The target was a peptidase C-terminal archaeal/bacterial domain-containing protein from unclassified Streptomyces.

Target sequence: MALVGTGRVWPGRSDYYDVVLRAYVTYSIYVLPERSSVDFDVRVYDENDNLVAWDLAPDSDAACTVTPRWTGNFRIFVDSARGVGNYTISIQP

Starting nanobody sequence: QVQLQESGGGLVQAGGSLRLSCAASGTTSSIEATGWYRQAPGKEREFVATIINDGGTQYADSVKGRFTISRDNAKNTVYLQMNSLKPEDTAVYYCAVRWFPGRDSTDYYLYWGQGTQVTVSS

Predicted structure:
Amino acid sequence: MALVGTGRVWPGRSDYYDVVLRAYVTYSIYVLPERSSVDFDVRVYDENDNLVAWDLAPDSDAACTVTPRWTGNFRIFVDSARGVGNYTISIQP
Amino acid sequence: QVQLQESGGGLVQAGGSLRLSCAASGTTSSIEATGWYRQAPGKEREFVATIINDGGTQYADSVKGRFTISRDNAKNTVYLQMNSLKPEDTAVYYCAVRWFPGRDSTDYYLYWGQGTQVTVSS
């Protein structure tokens, strides 16, 4: 399954995406900024409010991987640590 | 709502060590990540290290193997152990916390300390 979305975030206000992810598949999540001056973070929660993947380092792309232990709903947050900007999010496969 | 106090900066010879502390107070229950950043004169602020509540860490490549971030949950304090210091590490070091209450909120705040100077002489 692939997901492609777009959005805009700023400090204090994040976006999120709810997706169903399959057990034992390794998903790669990419947040690609429109402009490199915006510092995006990514966070992934499972259904039980556990933070299961994250990238909080400030580079121009935020990326992380998750391999679920069960098929279920996951919530992916896109955050701005610095700056206001547009982004594209994708999940592979 | 969160106050941060850095300490432990100073002047040190190249090859030496310092330990920085970042103590948090206020509404600390939703602090999920604490990080260190640094800014040298005339340069952009750069990432140094971060630690999340479960103990996961990230480091900038320039400090890997020399710096260690750690957390004392009982004291609400995060430390940066800086070993094998180089003149290039000279900067004001800032701690920052990421405050986010969980999956049911889009709130995301970054709170900064006031900074502590680290100067590494050759």

All structures and binding outcomes below were computed, not measured.

## Mutant 1: T106→G/L110→D

In the binder's CDR3, T106 paired backbones with target S14 and lay against S14 and Y16, while L110 rested on target A81. The mutant was predicted to impair binding, and the starting design remained the template. No reliable pose emerged. Glycine may have loosened the loop, or aspartate may have suited the nonpolar contact poorly.

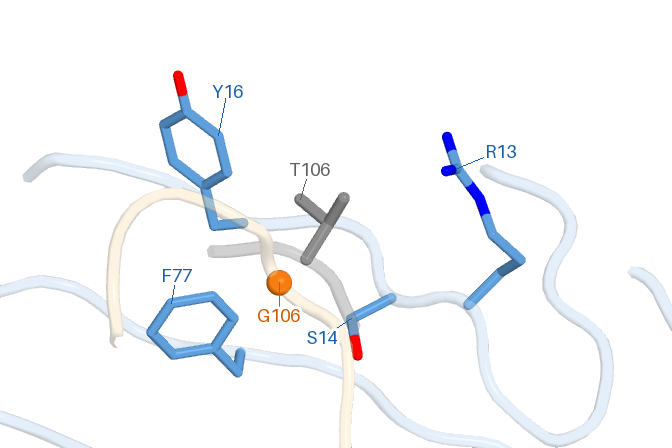
T106→G near target R13, S14 and Y16, with the old side chain gray, the new residue orange and the target blue. Dashes in these pictures mark polar contacts in a single prediction; the text counts only contacts that most of the models share.

## Mutant 2: N53→R

N53, in CDR2, had no lasting contact with the target. The mutation was predicted to be tolerated, without benefit, and was not kept. Arginine found no steady partner either. Elsewhere, binder R103 gained packing with target F77, and binder Q58 lost its packing with target A57.

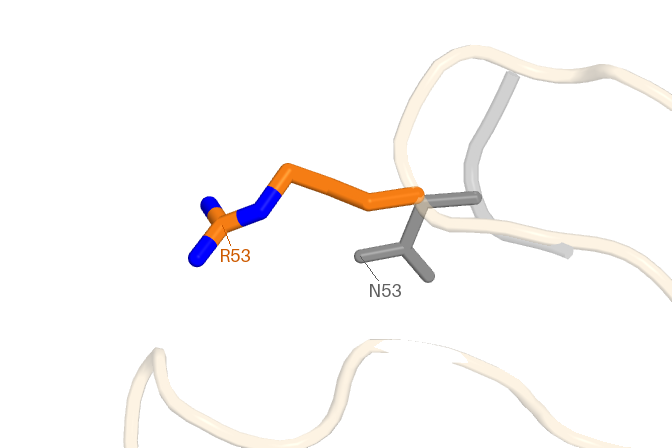
N53→R, with no target residue near enough to draw.

## Mutant 3: G102→P/Y109→S

In CDR3, G102 grazed target Y45, D49 and F77, and Y109 covered target G12. The predicted effect was negative, so the template stood. The binder could not be placed with confidence. Proline may have restricted the loop, or serine may have been too small to replace the ring.

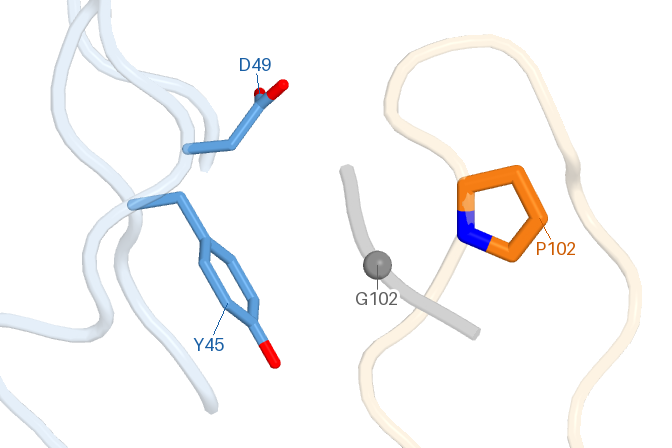
G102→P beside target Y45 and D49.

## Mutant 4: L110→V

L110 of CDR3 sat against target A81. Valine was predicted to improve binding, and this mutant became the template. V110 touched the same alanine, so the contacts did not explain the gain. Its β-branched shape may have favored an extended backbone.

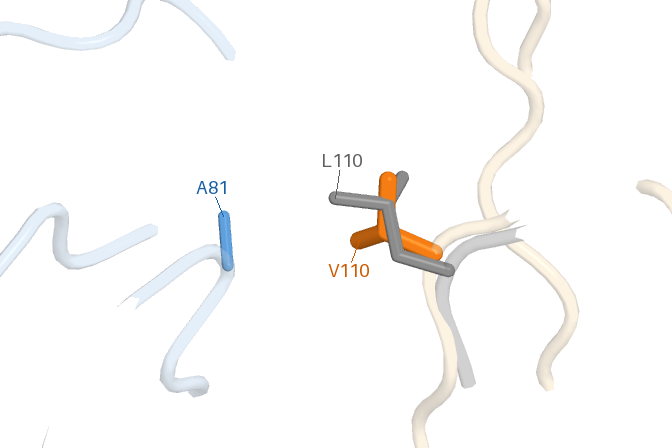
L110→V next to target A81.

## Mutant 5: D54→G/T106→R

D54 in CDR2 brushed target L51, while T106 lay along target R13, S14 and Y16. The mutant was about level with the template by the score and was set aside. G54 had no steady partner. R106 kept the packing and backbone bond and added a salt bridge to target D15, perhaps offset by repulsion from target R13.

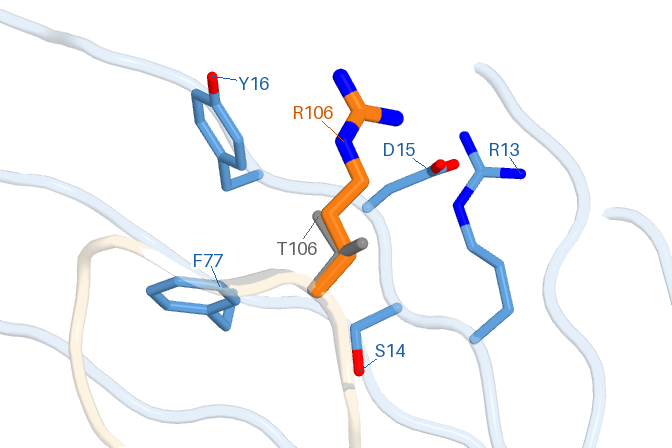
T106→R among target R13, S14, D15 and Y16.

## Mutant 6: N53→R/F100→T/T106→R

N53 lacked a steady partner, F100 in CDR3 leaned on target R43, and T106 lined the target strand around S14. The predicted effect was strongly positive, and all three mutations entered the template.

R53 now formed a salt bridge with target D49 and hydrogen-bonded to its backbone. T100 only skimmed target R43 and Y45, and R106 kept the backbone pairing, still near the like charge of target R13. Binder E32 gained a hydrogen bond to target Y45 and packing with Y45 and L51. Removing the phenyl ring may have let CDR1 and CDR2 settle closer, but F100→T was never tested alone.

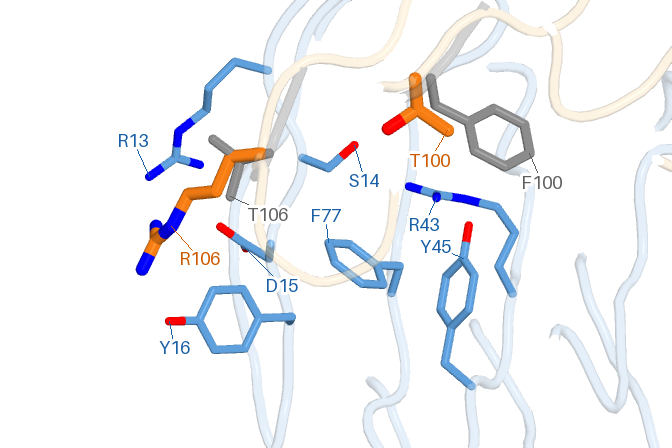
T106→R and F100→T with target R13, S14, Y16, R43 and Y45.

## Mutant 7: T50→R/R53→E

In CDR2, T50 lightly touched target W54 and L56, and R53 bridged to target D49. The pair was predicted to be very damaging and was dropped. No dependable pose was found. Glutamate would be expected to repel target D49, and arginine at 50 may have crowded a hydrophobic patch.

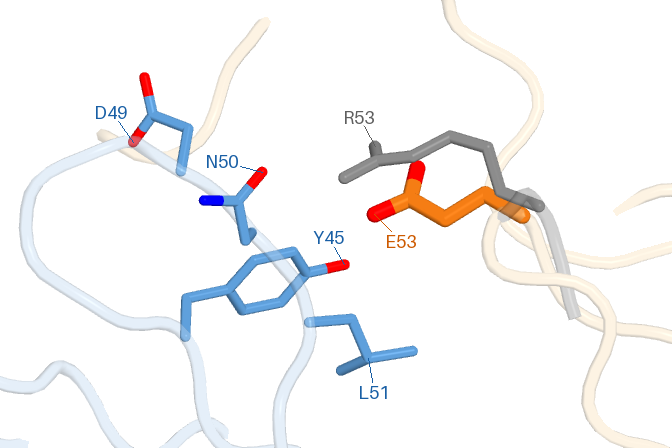
R53→E near target Y45, D49 and L51.

## Mutant 8: S105→I/Y109→Q

S105 in CDR3 just reached target F77, and Y109 lay over target G12. The mutant was far inferior by the score, leaving the template unchanged. I105 packed against target Y45, D49 and F77, and its backbone bonded to target R43. However, Q109 had no steady contact, binder R53 lost its bonds to target D49, and framework R45 approached the like charge of target R82. The new packing seemed to come at the cost of established interactions.

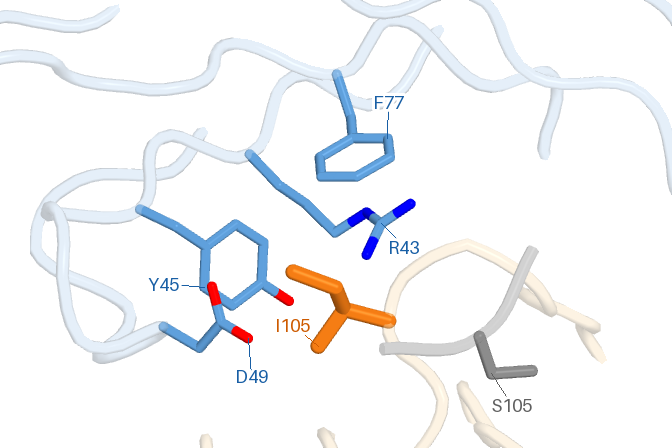
S105→I near target R43, Y45, D49 and F77, with the old binder laid onto the new pose.

## Mutant 9: A33→E/T50→S

A33 in CDR1 and T50 both grazed target L56, and T50 also brushed target W54. The mutations were predicted to destabilize the complex greatly and were discarded. The pose was uncertain. A carboxylate beside leucine was a plausible liability, though the lost threonine methyl could also have mattered.

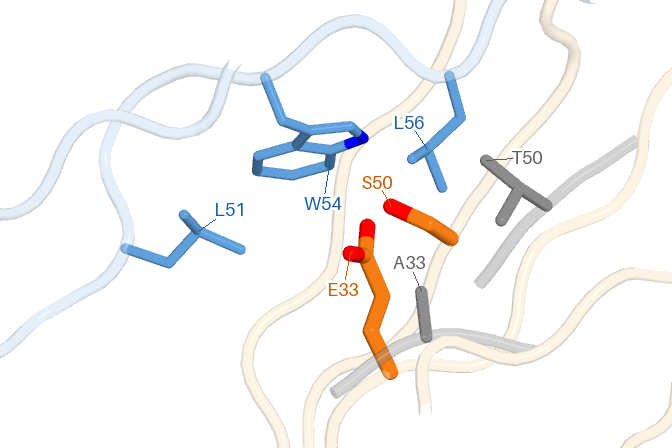
A33→E/T50→S beside target L51, W54 and L56.

## Mutant 10: E32→D/I52→K

E32 in CDR1 hydrogen-bonded to target Y45, and I52 in CDR2 nestled against target L51 and W54. With a strongly negative predicted effect, neither mutation was kept. Modelling gave no trustworthy pose. Aspartate may have been too short for the bond, and lysine may have put charge on a nonpolar surface.

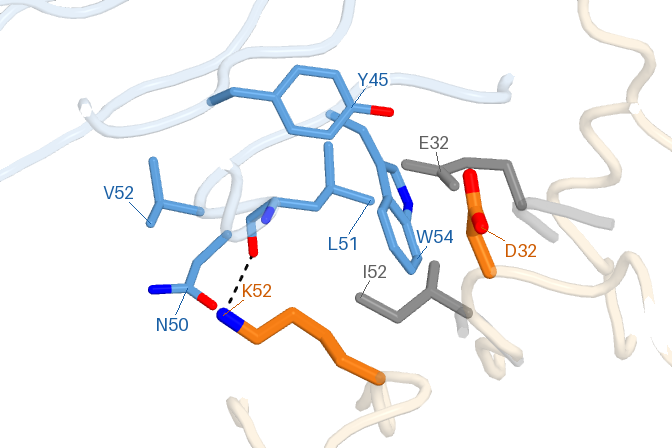
E32→D/I52→K near target Y45, L51 and W54.

## Mutant 11: W99→L/R106→Q

W99 in CDR3 had no persistent target contact, while R106 lay on target S14 and Y16, close to R13. The pair was predicted to be advantageous and joined the template. L99 likewise had no steady partner. Q106 kept the backbone pairing, packed with target R13, S14 and Y16, and added a hydrogen bond to the S14 backbone. Binder F47, Q58 and R103 gained packing with target A57, W54 and E47, respectively. A neutral amide plausibly relieved repulsion, although the leucine may have contributed.

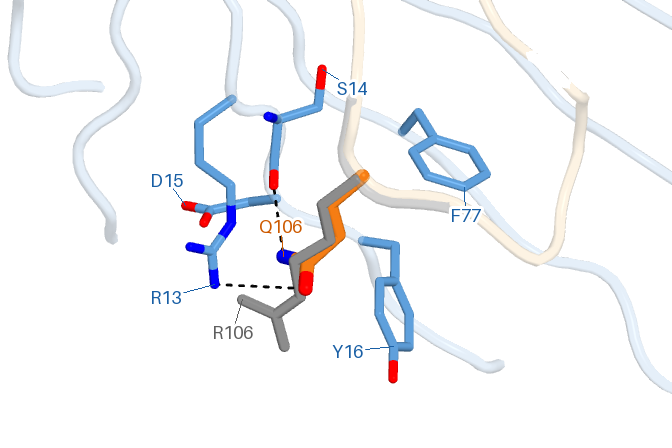
R106→Q along target R13, S14, D15 and Y16.

## Mutant 12: T100→R/R103→E/D107→Y

In CDR3, T100 skimmed target R43 and Y45, and D107 grazed target G12. R103 lay against target Y45, E47, D49 and R75 and bonded to the D46 backbone. The mutant was predicted to impair binding severely and was rejected. No clear pose remained. Glutamate may have repelled the target's acidic loop, or R100 may have repelled target R43, but the three effects were inseparable.

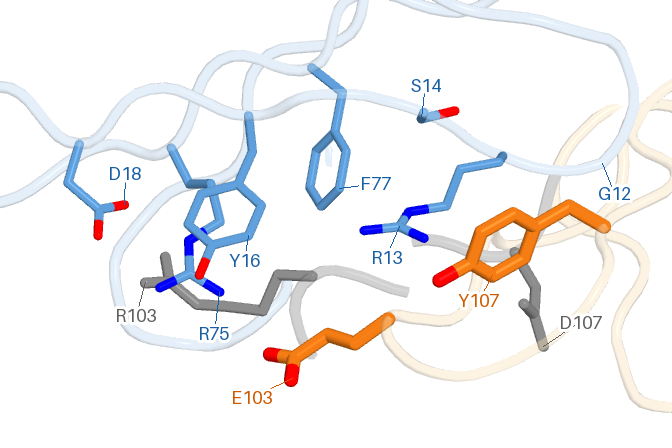
R103→E and D107→Y near target G12, Y16 and R75, with the mutant laid onto the template's pose.

## Mutant 13: Q106→Y

Q106 touched target R13, S14 and Y16, its side chain bonding to the S14 backbone. Tyrosine was far inferior by the score, so glutamine stayed. Y106 retained the backbone pairing and contact with target R13 and Y16, but lost the extra bond and packing at S14. The rigid ring probably fitted this strand less closely.

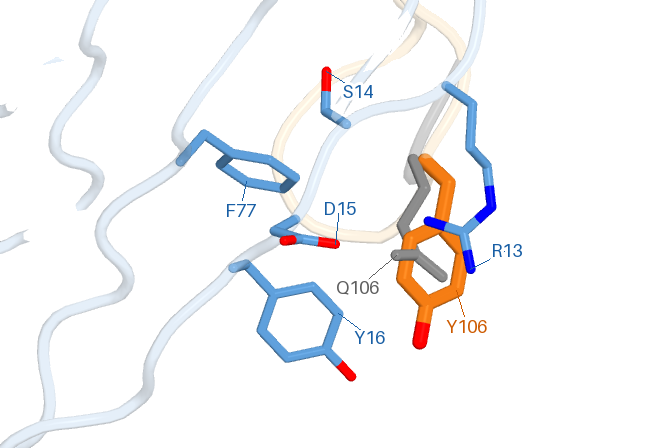
Q106→Y beside target R13, S14 and Y16.

## Mutant 14: Q106→G

Q106 held the same target strand through both backbone and side chain. Glycine was predicted to be highly damaging and was not adopted. Only the backbone pairing with target S14 survived at this position, and binder R103 lost target E47. That pairing alone was apparently insufficient, perhaps more so in a looser loop.

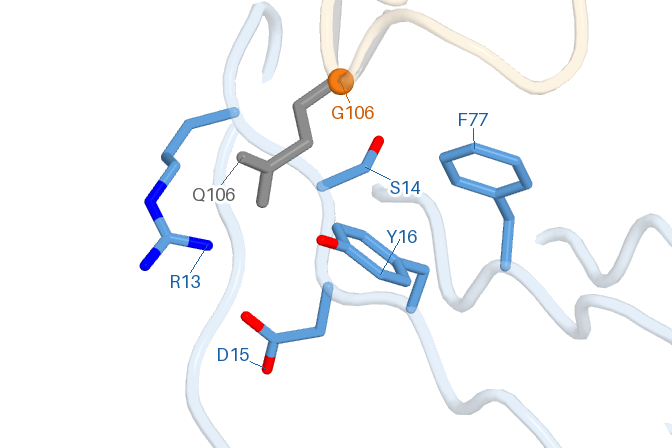
Q106→G near target R13, S14 and Y16.

## Mutant 15: G102→W/Y108→T

G102 lay at the edge of target Y45, D49 and F77. Y108 in CDR3 paired backbones with target G12, hydrogen-bonded to D41, and sat among D41, R43, D79 and S80. The predicted effect was sharply negative, and the template held. No convincing pose was obtained. Threonine probably could not match tyrosine's reach, and tryptophan may have lacked room.

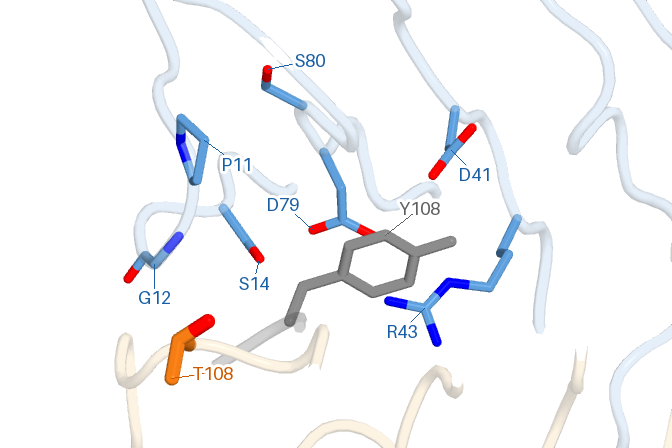
Y108→T among target G12, D41, R43, D79 and S80.

## Mutant 16: D107→H

D107 made only glancing contact with target G12. Histidine was predicted to destabilize the complex markedly and was not retained. H107 touched that glycine just as lightly, and binder R103 lost its packing with target E47. The contacts did not explain so large an effect; aspartate may have supported the shape of CDR3.

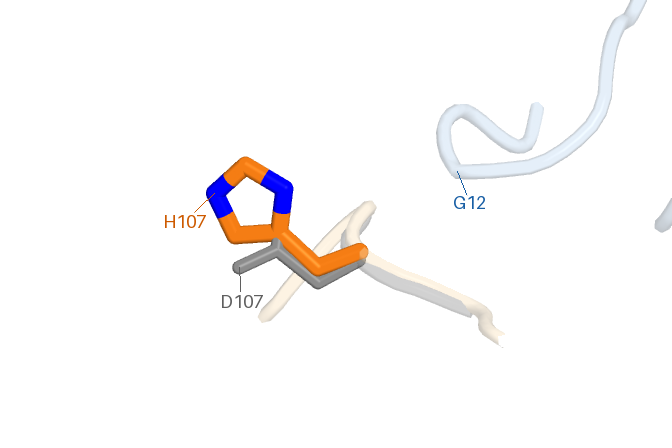
D107→H next to target G12.

## Mutant 17: R53→W/R98→H/G102→F

R53 bridged to target D49, and G102 brushed target Y45, D49 and F77. R98 in CDR3 formed a salt bridge with target D41 and bonded to the L56 backbone. Predicted to be very damaging, the mutations were dropped. The binding mode was unresolved. Both salt bridges were probably forfeited, and phenylalanine may have crowded the loop.

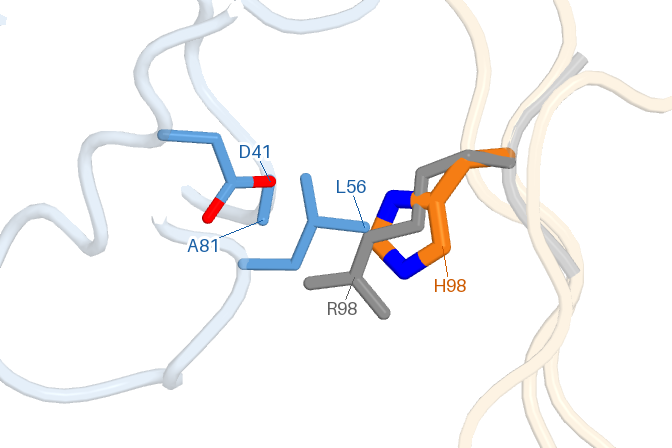
R98→H near target D41, L56 and A81.

## Mutant 18: E32→M/I52→Y/Q106→A

E32 bonded to target Y45, I52 rested on target L51 and W54, and Q106 lined target R13, S14 and Y16. By the score this mutant was far inferior, and it was not kept. M32 lay on target L51, W54 and L56 without the Y45 bond, Y52 moved to target L56, and A106 contacted only target S14. Binder R98 gained a salt bridge to target D39, but binder Y37 and R53 lost hydrogen bonds to the target backbone. The interface seemed to have shifted into a poorer fit.

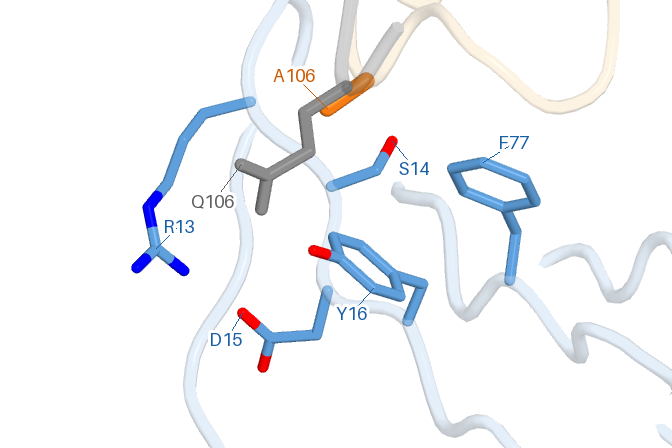
Q106→A beside target R13, S14 and Y16.

## The best design and the target's preferences

Mutant 11 was the best overall, carrying N53→R/W99→L/F100→T/T106→Q/L110→V relative to the start. It was far superior to the starting design by the score, and its interface was confidently predicted.

Final sequence: QVQLQESGGGLVQAGGSLRLSCAASGTTSSIEATGWYRQAPGKEREFVATIIRDGGTQYADSVKGRFTISRDNAKNTVYLQMNSLKPEDTAVYYCAVRLTPGRDSQDYYVYWGQGTQVTVSS

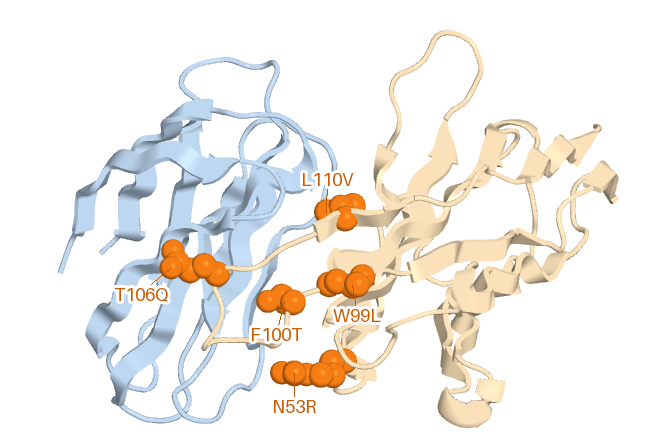
The final complex, with the target pale blue, the binder pale orange and the mutated side chains as orange spheres.

The predictions favored arginines facing the target's acidic residues: binder R53 at D49, R98 at D41, and R103 along the loop from D46 to D49. They also favored a CDR3 that paired backbones with target S14 and G12, using a neutral glutamine at 106 and a tyrosine at 108 that reached target D41. Aspartate was preferred to histidine at 107, and valine to leucine at 110, with Y109 covering target G12.

Around target L51, W54 and L56 to P58, the favored design used nonpolar I52, polar Q58 and the framework aromatics Y37 and F47, while binder E32 bonded to target Y45. It kept small residues at 33, 50, 100, 102 and 105.

The predictions disfavored tyrosine or glycine at 106. Less certainly, since the evidence came from combined mutations, they disfavored acids at 53 or 103, new charges at 33, 50 or 52, bulk at 102, and loss of R98, Y108 or Y109.